# Antibody Fv edits against Halobacteroidaceae acylphosphatase

The target was acylphosphatase from Halobacteroidaceae: MSTTSAIKAVVKGRVQGVGYRAFTHQKATKLGLRGYVRSSDGNEVEVIAEGEKESLEELVDLLETGPTRAEINEVKWEWIDATDDYIRFAIKY

The starting Fv, numbered sequentially along each chain, was: VH: QVQLVQSGAEVKKPGASVKVSCKAFGYTFTYYFMHWVRQAPGQGLEWVGWIYPSDGMTNYAQKFQGRVTMTRDTSISTAYMELSRLRSDDTAVYYCARQDAPTRALDIWGQGTMVTVSS VL: DIQMTQSPSSVSASVGDRVTIACRASESIGTTVNWYQQRPGKAPQLLIYAASNLQSGVPSRFSGSGSGTDFTLTINSLQPEDFATYYCQQLPPKYATFGGGTKLEIK

Folding the sequences together gives this model.
């Protein structure tokens, strides 16, 4: 039915204080994705993104790479149902 | 049809530089990391580095840091690898390869560019 | 950087044989290993991604297994076109590393 797809991703590692959220915001926005990125417990970053499937797959690939100073141990991600509730990609604090 | 087409063979003298091109067809060039991998005659595959074409972000193998520069021109869907201060042991076939998302594997390879460095 | 050690460096086998090629990572890497086939004079081709998943179009006689530090590529019922060199690869978030390769010769 909908052509909009969505993902949830959780990134573990040295990913806070290294520009990870800004990196994610920049890449997701350029890809035309909506949703958010935020820091969560345990030195993790959470991402919710909605948009075109190919753009979401690229976002996951970018999350695995991260900014230069990040050290990424794991990216767990999954397809989720799109909500169509987001109007932009935001950084949540 | 998805493919990568590389520039032709090069013969260089020690101390020179070489710039190899890799043109992408049939997919969105800026959505995929591009890797460079070389293979000396009779030897195995050696990773050189990658570029992310959308913004030019790069990572290079430590061995090549300071001698390799990877660039791209998104208007013609082309990646470049330049290797400077060439030595005879840089003689190799140089491949470009696309990193697929979601698999994160090198799923499409160029045909290779032979670079020969000799006195 | 992570080191990938492949063994054996070469193997001779007959058509119909089962061949197993090993790859060991210097530290635990989960399942972030890919396998490539390179026929003489050709560019490499992806066979297996994420340790055990067959790339589209790869014959089912190829399989991969392993996790952590020890990985294997298995070819069941070897065919003449399988004469090639096989490479494992670790594809980390920022760097990649290839194994030294295994040359498979058909008797």
């Amino acid at each position: 039915m909908s052509t909009t797809s969505a993902i949830k991703a959780v990134v573990k590692g040295r990913v806070q204080g290294v520009g990870y959220r800004a990196f994610t915001h920049q890449k997701a926005t350029k890809l035309g994705l909506r949703g958010y990125v935020r820091s969560s417990d345990g030195n993790e970053v959470e991402v919710i993104a909605e948009g075109e499937k190919e753009s979401l797959e690229e976002l996951v690939d970018l999350l695995e790479t991260g900014p230069t100073r990040a050290e990424i141990n794991e990216v767990k991600w999954e397809w989720i149902d799109a909500t169509d509730d987001y109007i932009r990609f935001a950084i949540k604090y | 049809q998805v493919q990568l087409v590389q520039s032709g063979a090069e013969v260089k003298k020690p101390g020179a530089s070489v710039k190899v091109s890799c043109k992408a067809f049939g997919y969105t060039f800026t959505y995929y990391f591009m890797h460079w991998v070389r293979q000396a005659p009779g030897q195995g595959l050696e990773w050189v580095g990658w570029i992310y074409p959308s913004d030019g972000m790069t990572n290079y193998a430590q061995k090549f840091q300071g001698r390799v520069t990877m660039t791209r021109d998104t208007s013609i869907s082309t990646a470049y690898m330049e290797l400077s201060r060439l030595r005879s042991d840089d003689t190799a076939v140089y491949y470009c390869a696309r990193q697929d998302a979601p698999t994160r594997a090198l799923d499409i390879w160029g045909q290779g560019t032979m670079v020969t460095v000799s006195s | 950087d992570i080191q990938m050690t492949q063994s054996p460096s070469s193997v001779s086998a007959s058509v119909g044989d089962r061949v197993t090629i090993a790859c060991r990572a210097s530290e635990s890497i989960g399942t972030t290993v890919n396998w490539y086939q390179q026929r003489p004079g050709k560019a490499p081709q992806l066979l297996i991604y994420a340790a055990s998943n067959l790339q589209s179009g790869v014959p089912s006689r190829f399989s991969g297994s392993g996790s952590g530090t020890d990985f294997t590529l298995t070819i069941n019922s070897l065919q003449p076109e399988d004469f090639a060199t096989y490479y494992c690869q670790q594809l980390p978030p920022k760097y990649a590393t290839f194994g030294g390769g295994t040359k498979l010769e058909i008797k």

All structures and effects on binding described here came from computational prediction, not from laboratory measurement.

## The CDR loops and the target's helices

The first design made heavy-chain Y52I in CDR-H2, where Tyr52 had hydrogen-bonded to target Glu58 and packed against Glu58 and Leu62. When assessed, it was predicted to fall far below the starting design, which remained the incumbent. No reliable pose emerged, perhaps because isoleucine lacked both the ring and the hydroxyl.

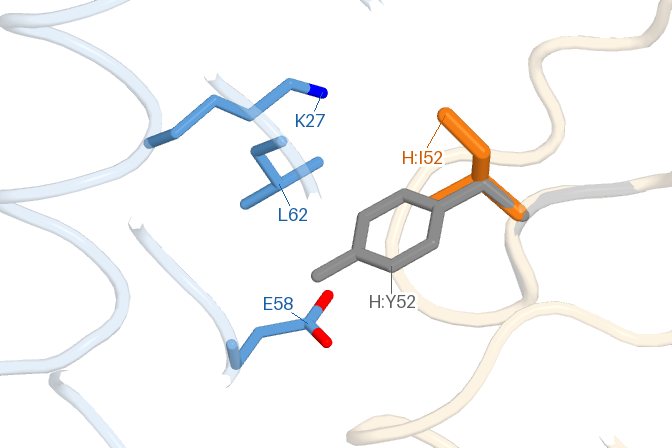
Heavy-chain Y52I is overlaid on the earlier pose, with the old side chain gray, the new one orange and target Lys27, Glu58 and Leu62 blue. Each close-up shows one of several predicted models, with close polar atoms joined by dashes; the text goes by what most predictions agree on, which may be fewer bonds.

Heavy-chain F33Q and A101H came together. Phe33 in CDR-H1 had rested on target Asp61, Leu62 and Thr65, and Ala101 in CDR-H3 on Asp61. Bearing both, the binder was predicted to bind far less strongly. It could not be placed confidently; lost aromatic packing was one possible cause, though neither edit was isolated.

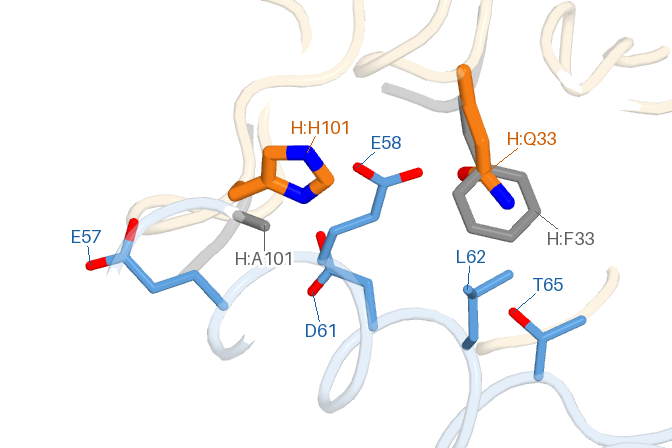
Heavy-chain F33Q and A101H appear with target Glu57, Glu58, Asp61, Leu62 and Thr65.

Heavy-chain D55N and R104K changed two charged residues. Asp55 had formed a salt bridge with target Lys27, while Arg104 had engaged the carboxylate and backbone of target Asp61 and leaned on Glu64. This variant was modelled as binding far worse. With its pose uncertain, the neutralized charge could not be separated from the missing guanidinium as a cause.

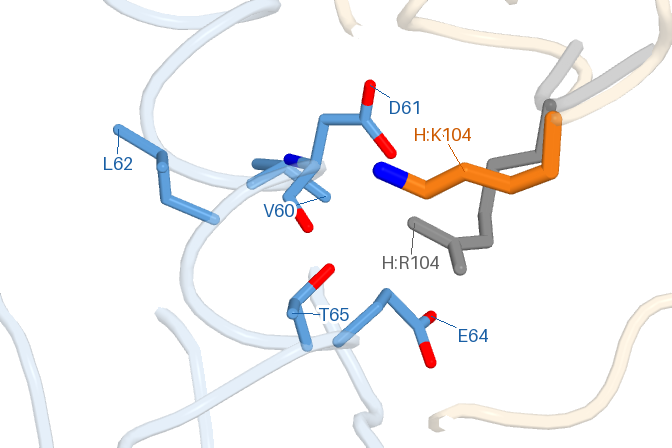
Heavy-chain R104K is overlaid on the earlier pose near target Asp61, Glu64 and Thr65.

The next design paired heavy-chain M57L with light-chain K94H. Met57 had touched target Phe23, while Lys94 in CDR-L3 had hydrogen-bonded to the target backbone at Pro67 and Ala70 and lain against Thr68. Carrying both, the Fv was expected to be a far weaker binder. No dependable pose resulted, possibly because the replacements had less reach.

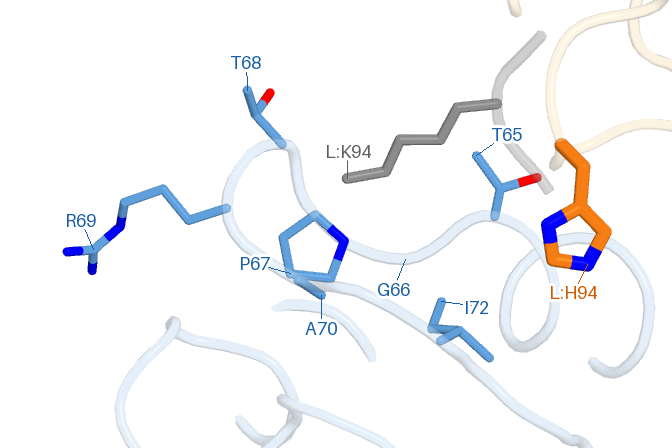
Light-chain K94H is overlaid on the earlier pose near target Pro67, Thr68 and Ala70.

Heavy-chain Y52V and Q99K replaced the hydrogen-bond partners of target Glu58 and Asp61, respectively. The variant lost a great deal of predicted affinity. Its placement was unresolved, and the earlier Y52I result suggested that losing tyrosine might have been enough.

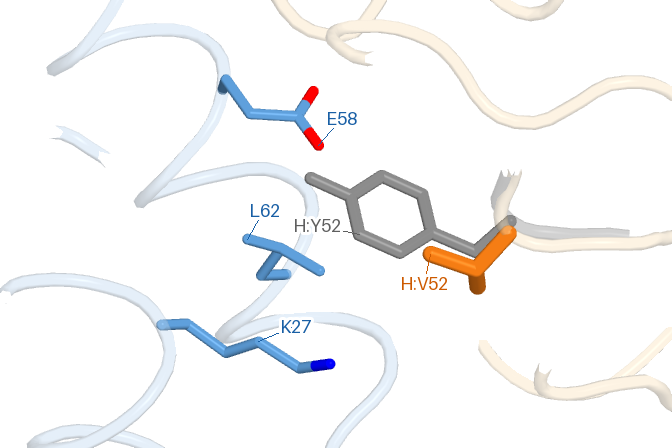
Heavy-chain Y52V is overlaid on the earlier pose near target Lys27, Glu58 and Leu62.

Heavy-chain Y52S put a small polar residue where tyrosine had met target Glu58 and Leu62. The computed effect, judged against the incumbent, was a large reduction in binding. Again there was no trustworthy pose. A hydroxyl apparently did not suffice without a ring to hold it outward and cover the leucine.

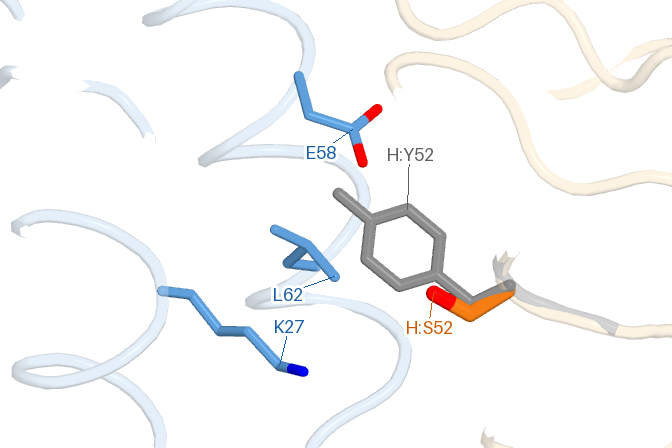
Heavy-chain Y52S is overlaid on the earlier pose near target Lys27, Glu58 and Leu62.

## The heavy chain at the glutamate cluster

Heavy-chain Y31R replaced a CDR-H1 tyrosine that had packed against target Leu31 and Glu54. On assessment, the design was predicted to outperform the incumbent by a wide margin, and took its place. Arg31 formed salt bridges with target Glu52, Glu54 and Glu58 and a hydrogen bond with Ser55. Charge complementarity probably outweighed losses elsewhere, including the bond from heavy-chain Tyr32 to target Glu54.

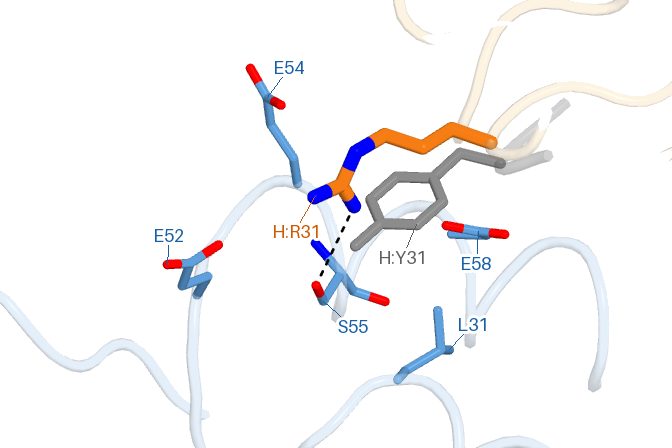
Heavy-chain Y31R appears with target Leu31, Glu52, Glu54, Ser55 and Glu58.

With Arg31 retained, heavy-chain Y52H and A101Y altered the tyrosine on target Glu58 and Leu62 and the alanine now beside target Glu57. With these substitutions, modelled binding was far weaker. No convincing pose was found. Histidine may have been too short, or the new tyrosine too bulky.

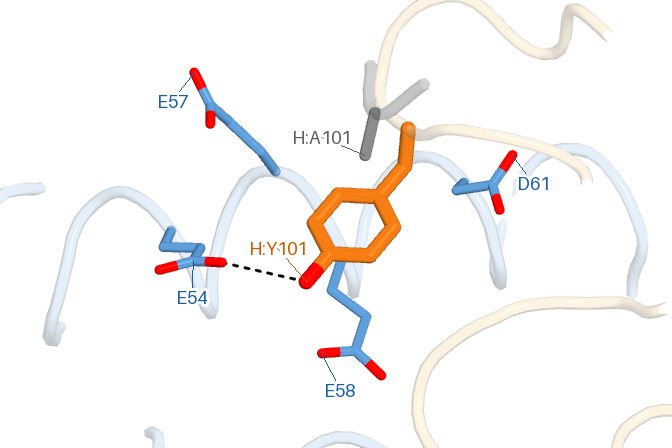
Heavy-chain A101Y appears with target Glu54, Glu57, Glu58 and Asp61.

Heavy-chain R31S and P102G replaced the arginine at the glutamate cluster and a CDR-H3 proline resting on target Glu57, Val60 and Trp77. The variant was predicted to bind much worse. Ser31 only hydrogen-bonded to target Glu58, and the Gly102 backbone bonded to target Asp61, which heavy-chain Gln99 released. Lost salt bridges and a looser loop could both have contributed.

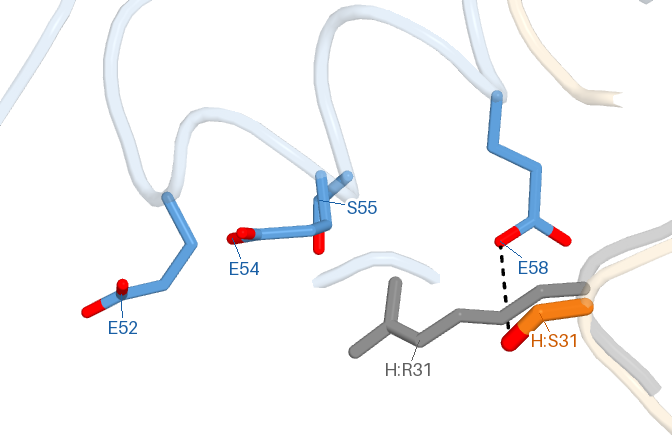
Heavy-chain R31S appears with target Glu52, Glu54, Ser55 and Glu58.

## Both chains around target Asp61 to Thr68

Light-chain T32K and K94R followed. Thr32 in CDR-L1 had made no consistent contact, while the incumbent's Lys94 had bonded to the backbone of target Thr68. Carrying both, the Fv was predicted to be a stronger binder and became the incumbent. Lys32 formed a salt bridge with target Glu64, and Arg94 bonded to the target backbone at Thr65 and Gly66 while touching Thr68. Heavy-chain Arg104 shifted its salt bridge from target Glu64 to Asp61. Either edit, or both, might have supplied the gain.

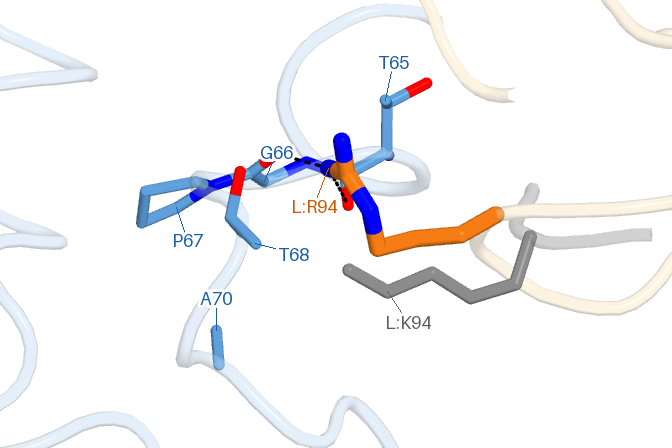
Light-chain K94R appears with target Thr65, Gly66, Pro67 and Thr68.

Heavy-chain F33K and R104K replaced the ring over target Asp61, Leu62 and Thr65 and the arginine contacting Asp61, Glu64 and Thr65. Predicted affinity fell steeply. Lys33 paired with target Asp61 and bonded to Thr65, while Lys104 paired with target Glu64, which lost its bridge to light-chain Lys32. The new salt bridges apparently could not make up for the contacts they displaced.

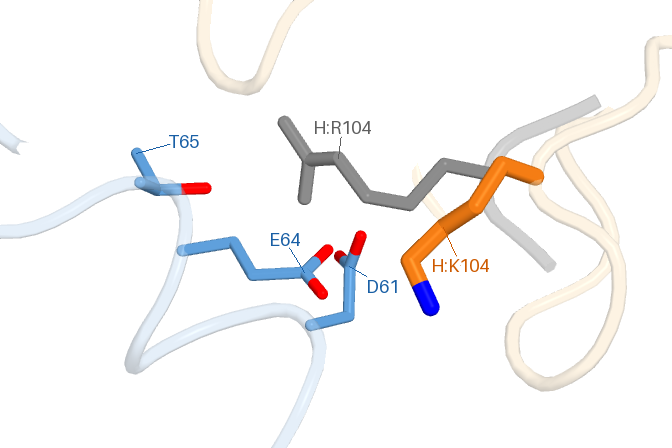
Heavy-chain R104K appears with target Asp61, Glu64 and Thr65.

Heavy-chain F33I and Y52L exchanged both rings touching target Leu62 for aliphatic side chains. Relative to the incumbent, the modelled effect was a large drop in binding. The pose was uncertain, and hydrophobicity alone seemed insufficient at one or both positions.

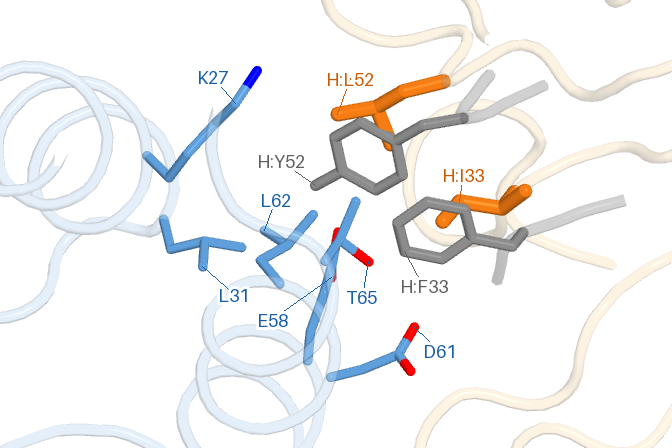
Heavy-chain F33I and Y52L appear with target Glu58, Asp61, Leu62 and Thr65.

## CDR-L3 and the CDR-H2 edge

Light-chain P93S replaced a proline lying against target Ile72. Assessed alone, the edit was predicted to outperform the incumbent and was carried forward. Ser93 hydrogen-bonded to the target backbone at Glu64 and Thr65. Light-chain Arg94 gave up its backbone bond to target Thr65 but gained packing on Pro67 and a bond to Thr68. Serine plausibly suited the exposed carbonyls at the end of this helix.

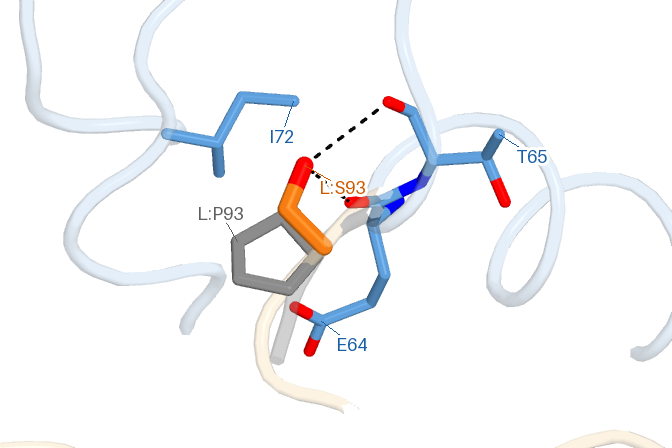
Light-chain P93S appears with target Glu64, Thr65 and Ile72.

Heavy-chain M57L and light-chain S93Q changed the methionine on target Phe23 and that backbone-binding serine. Bearing the pair, the binder was expected to bind less strongly. Leu57 only grazed Phe23. Gln93 kept the bond to target Thr65 and reached Ile72 but lost the bond to Glu64, and neighbouring Arg94 shed contacts. Poorer fit at either site could have been responsible.

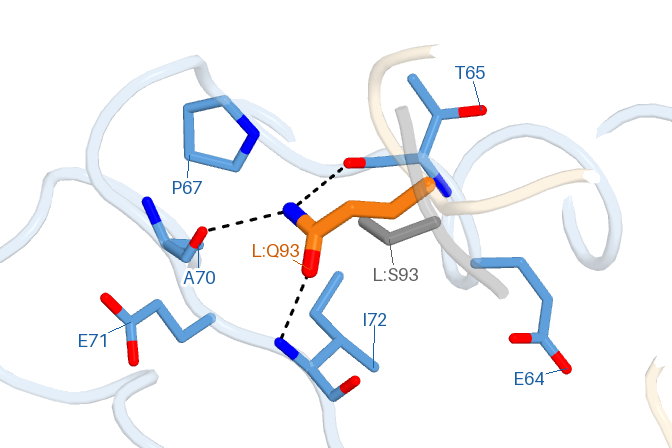
Light-chain S93Q appears with target Glu64, Thr65, Pro67 and Ile72.

Heavy-chain S54I accompanied light-chain S93T. Ser54 had made a backbone hydrogen bond with target Lys30, and Ser93 had bonded to target Glu64 and Thr65. The variant was computed to bind far worse. Ile54 just brushed target Lys30 and Leu31, while Thr93 lay against target Ile72 without serine's bonds. Heavy-chain Arg31 also lost its bridge to target Glu58. Beta-branching may have fitted poorly at either position.

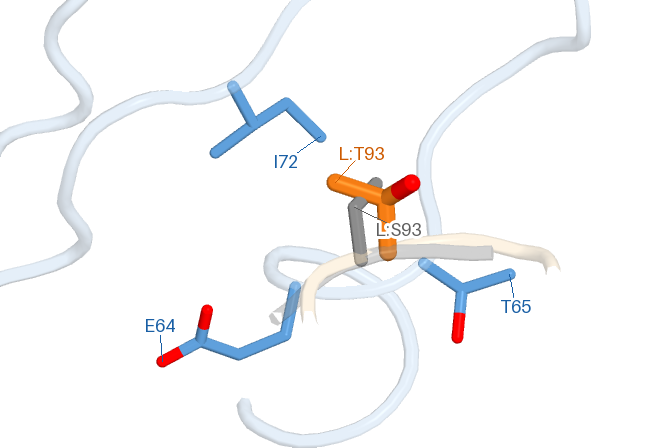
Light-chain S93T appears with target Glu64, Thr65 and Ile72.

Light-chain R94L replaced an arginine that had lain along target Thr65, Pro67 and Thr68 and bonded to Thr68 and the Gly66 backbone. Carrying it, the Fv was predicted to be weaker than the incumbent. Leu94 kept only the packing on Thr68, and light-chain Ser93 lost its backbone bonds, suggesting that arginine had also steadied its neighbour.

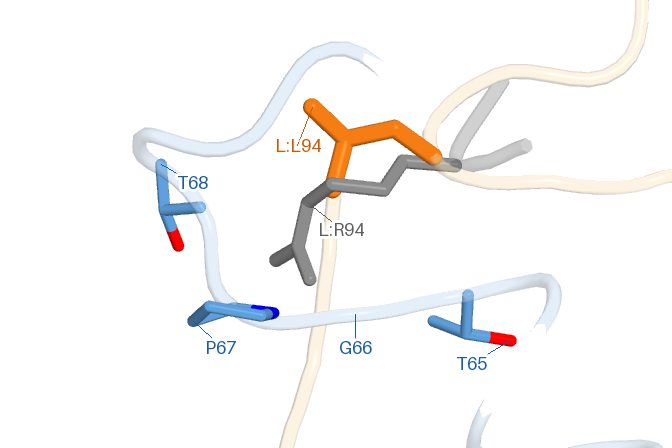
Light-chain R94L appears with target Thr65, Gly66, Pro67 and Thr68.

## CDR-H3 and CDR-L3 along the acidic helix

Heavy-chain A101H was combined with light-chain P92L. Ala101 had touched target Asp61, and Pro92 had scarcely reached target Glu64. The variant gained predicted affinity and became the incumbent. His101 packed along target Glu54, Glu57, Glu58 and Asp61, whereas Leu92 only skimmed target Glu64, Ile72 and Asn73. Heavy-chain Tyr32 regained its bond to target Glu54, and heavy-chain Arg104 its bridge to target Glu64. Broader packing was a plausible reason, although neither edit was isolated. The earlier loss with F33Q had therefore not ruled out histidine here.

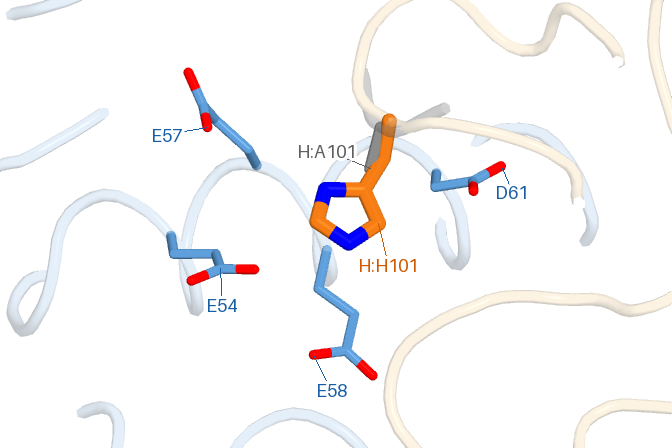
Heavy-chain A101H appears with target Glu54, Glu57, Glu58 and Asp61.

## The whole interface

The best design, predicted to bind far better than the start, carried heavy-chain Y31R and A101H with light-chain T32K, P92L, P93S and K94R: VH: QVQLVQSGAEVKKPGASVKVSCKAFGYTFTRYFMHWVRQAPGQGLEWVGWIYPSDGMTNYAQKFQGRVTMTRDTSISTAYMELSRLRSDDTAVYYCARQDHPTRALDIWGQGTMVTVSS VL: DIQMTQSPSSVSASVGDRVTIACRASESIGTKVNWYQQRPGKAPQLLIYAASNLQSGVPSRFSGSGSGTDFTLTINSLQPEDFATYYCQQLLSRYATFGGGTKLEIK

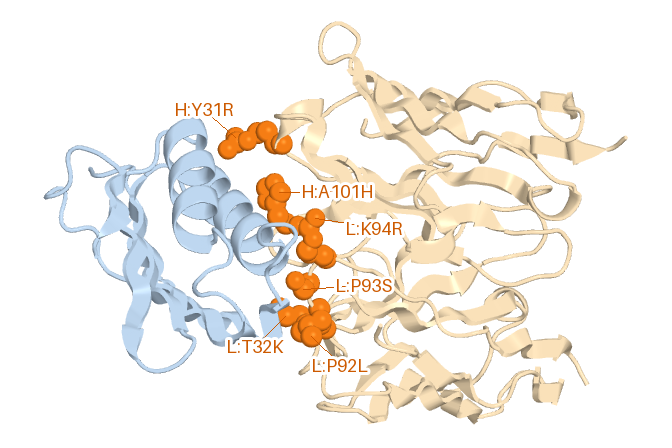
The final complex shows the target in pale blue and the binder in pale orange, with side chains changed from the start as orange spheres.

The predictions favored an aromatic centre flanked by positive charge. Heavy-chain Phe33, Tyr52 and the unedited Trp50 covered the patch around target Leu62 and Thr65. Heavy-chain Arg31 met the glutamate cluster, while heavy-chain Gln99 and Arg104 and light-chain Lys32 served target Asp61 and Glu64. Heavy-chain His101 and Pro102 added packing along that helix, and heavy-chain Asp55 and Met57 matched target Lys27 and Phe23. At the helix end, the favored residues were hydrogen-bond donors, small at light-chain Ser93 and long at Arg94.

The predictions most directly disfavored removing the ring of heavy-chain Tyr52 or replacing light-chain Arg94 with leucine. Paired edits also argued, less conclusively, against losing heavy-chain Phe33, substituting lysine for heavy-chain Arg104, or enlarging heavy-chain Ser54 and light-chain Ser93.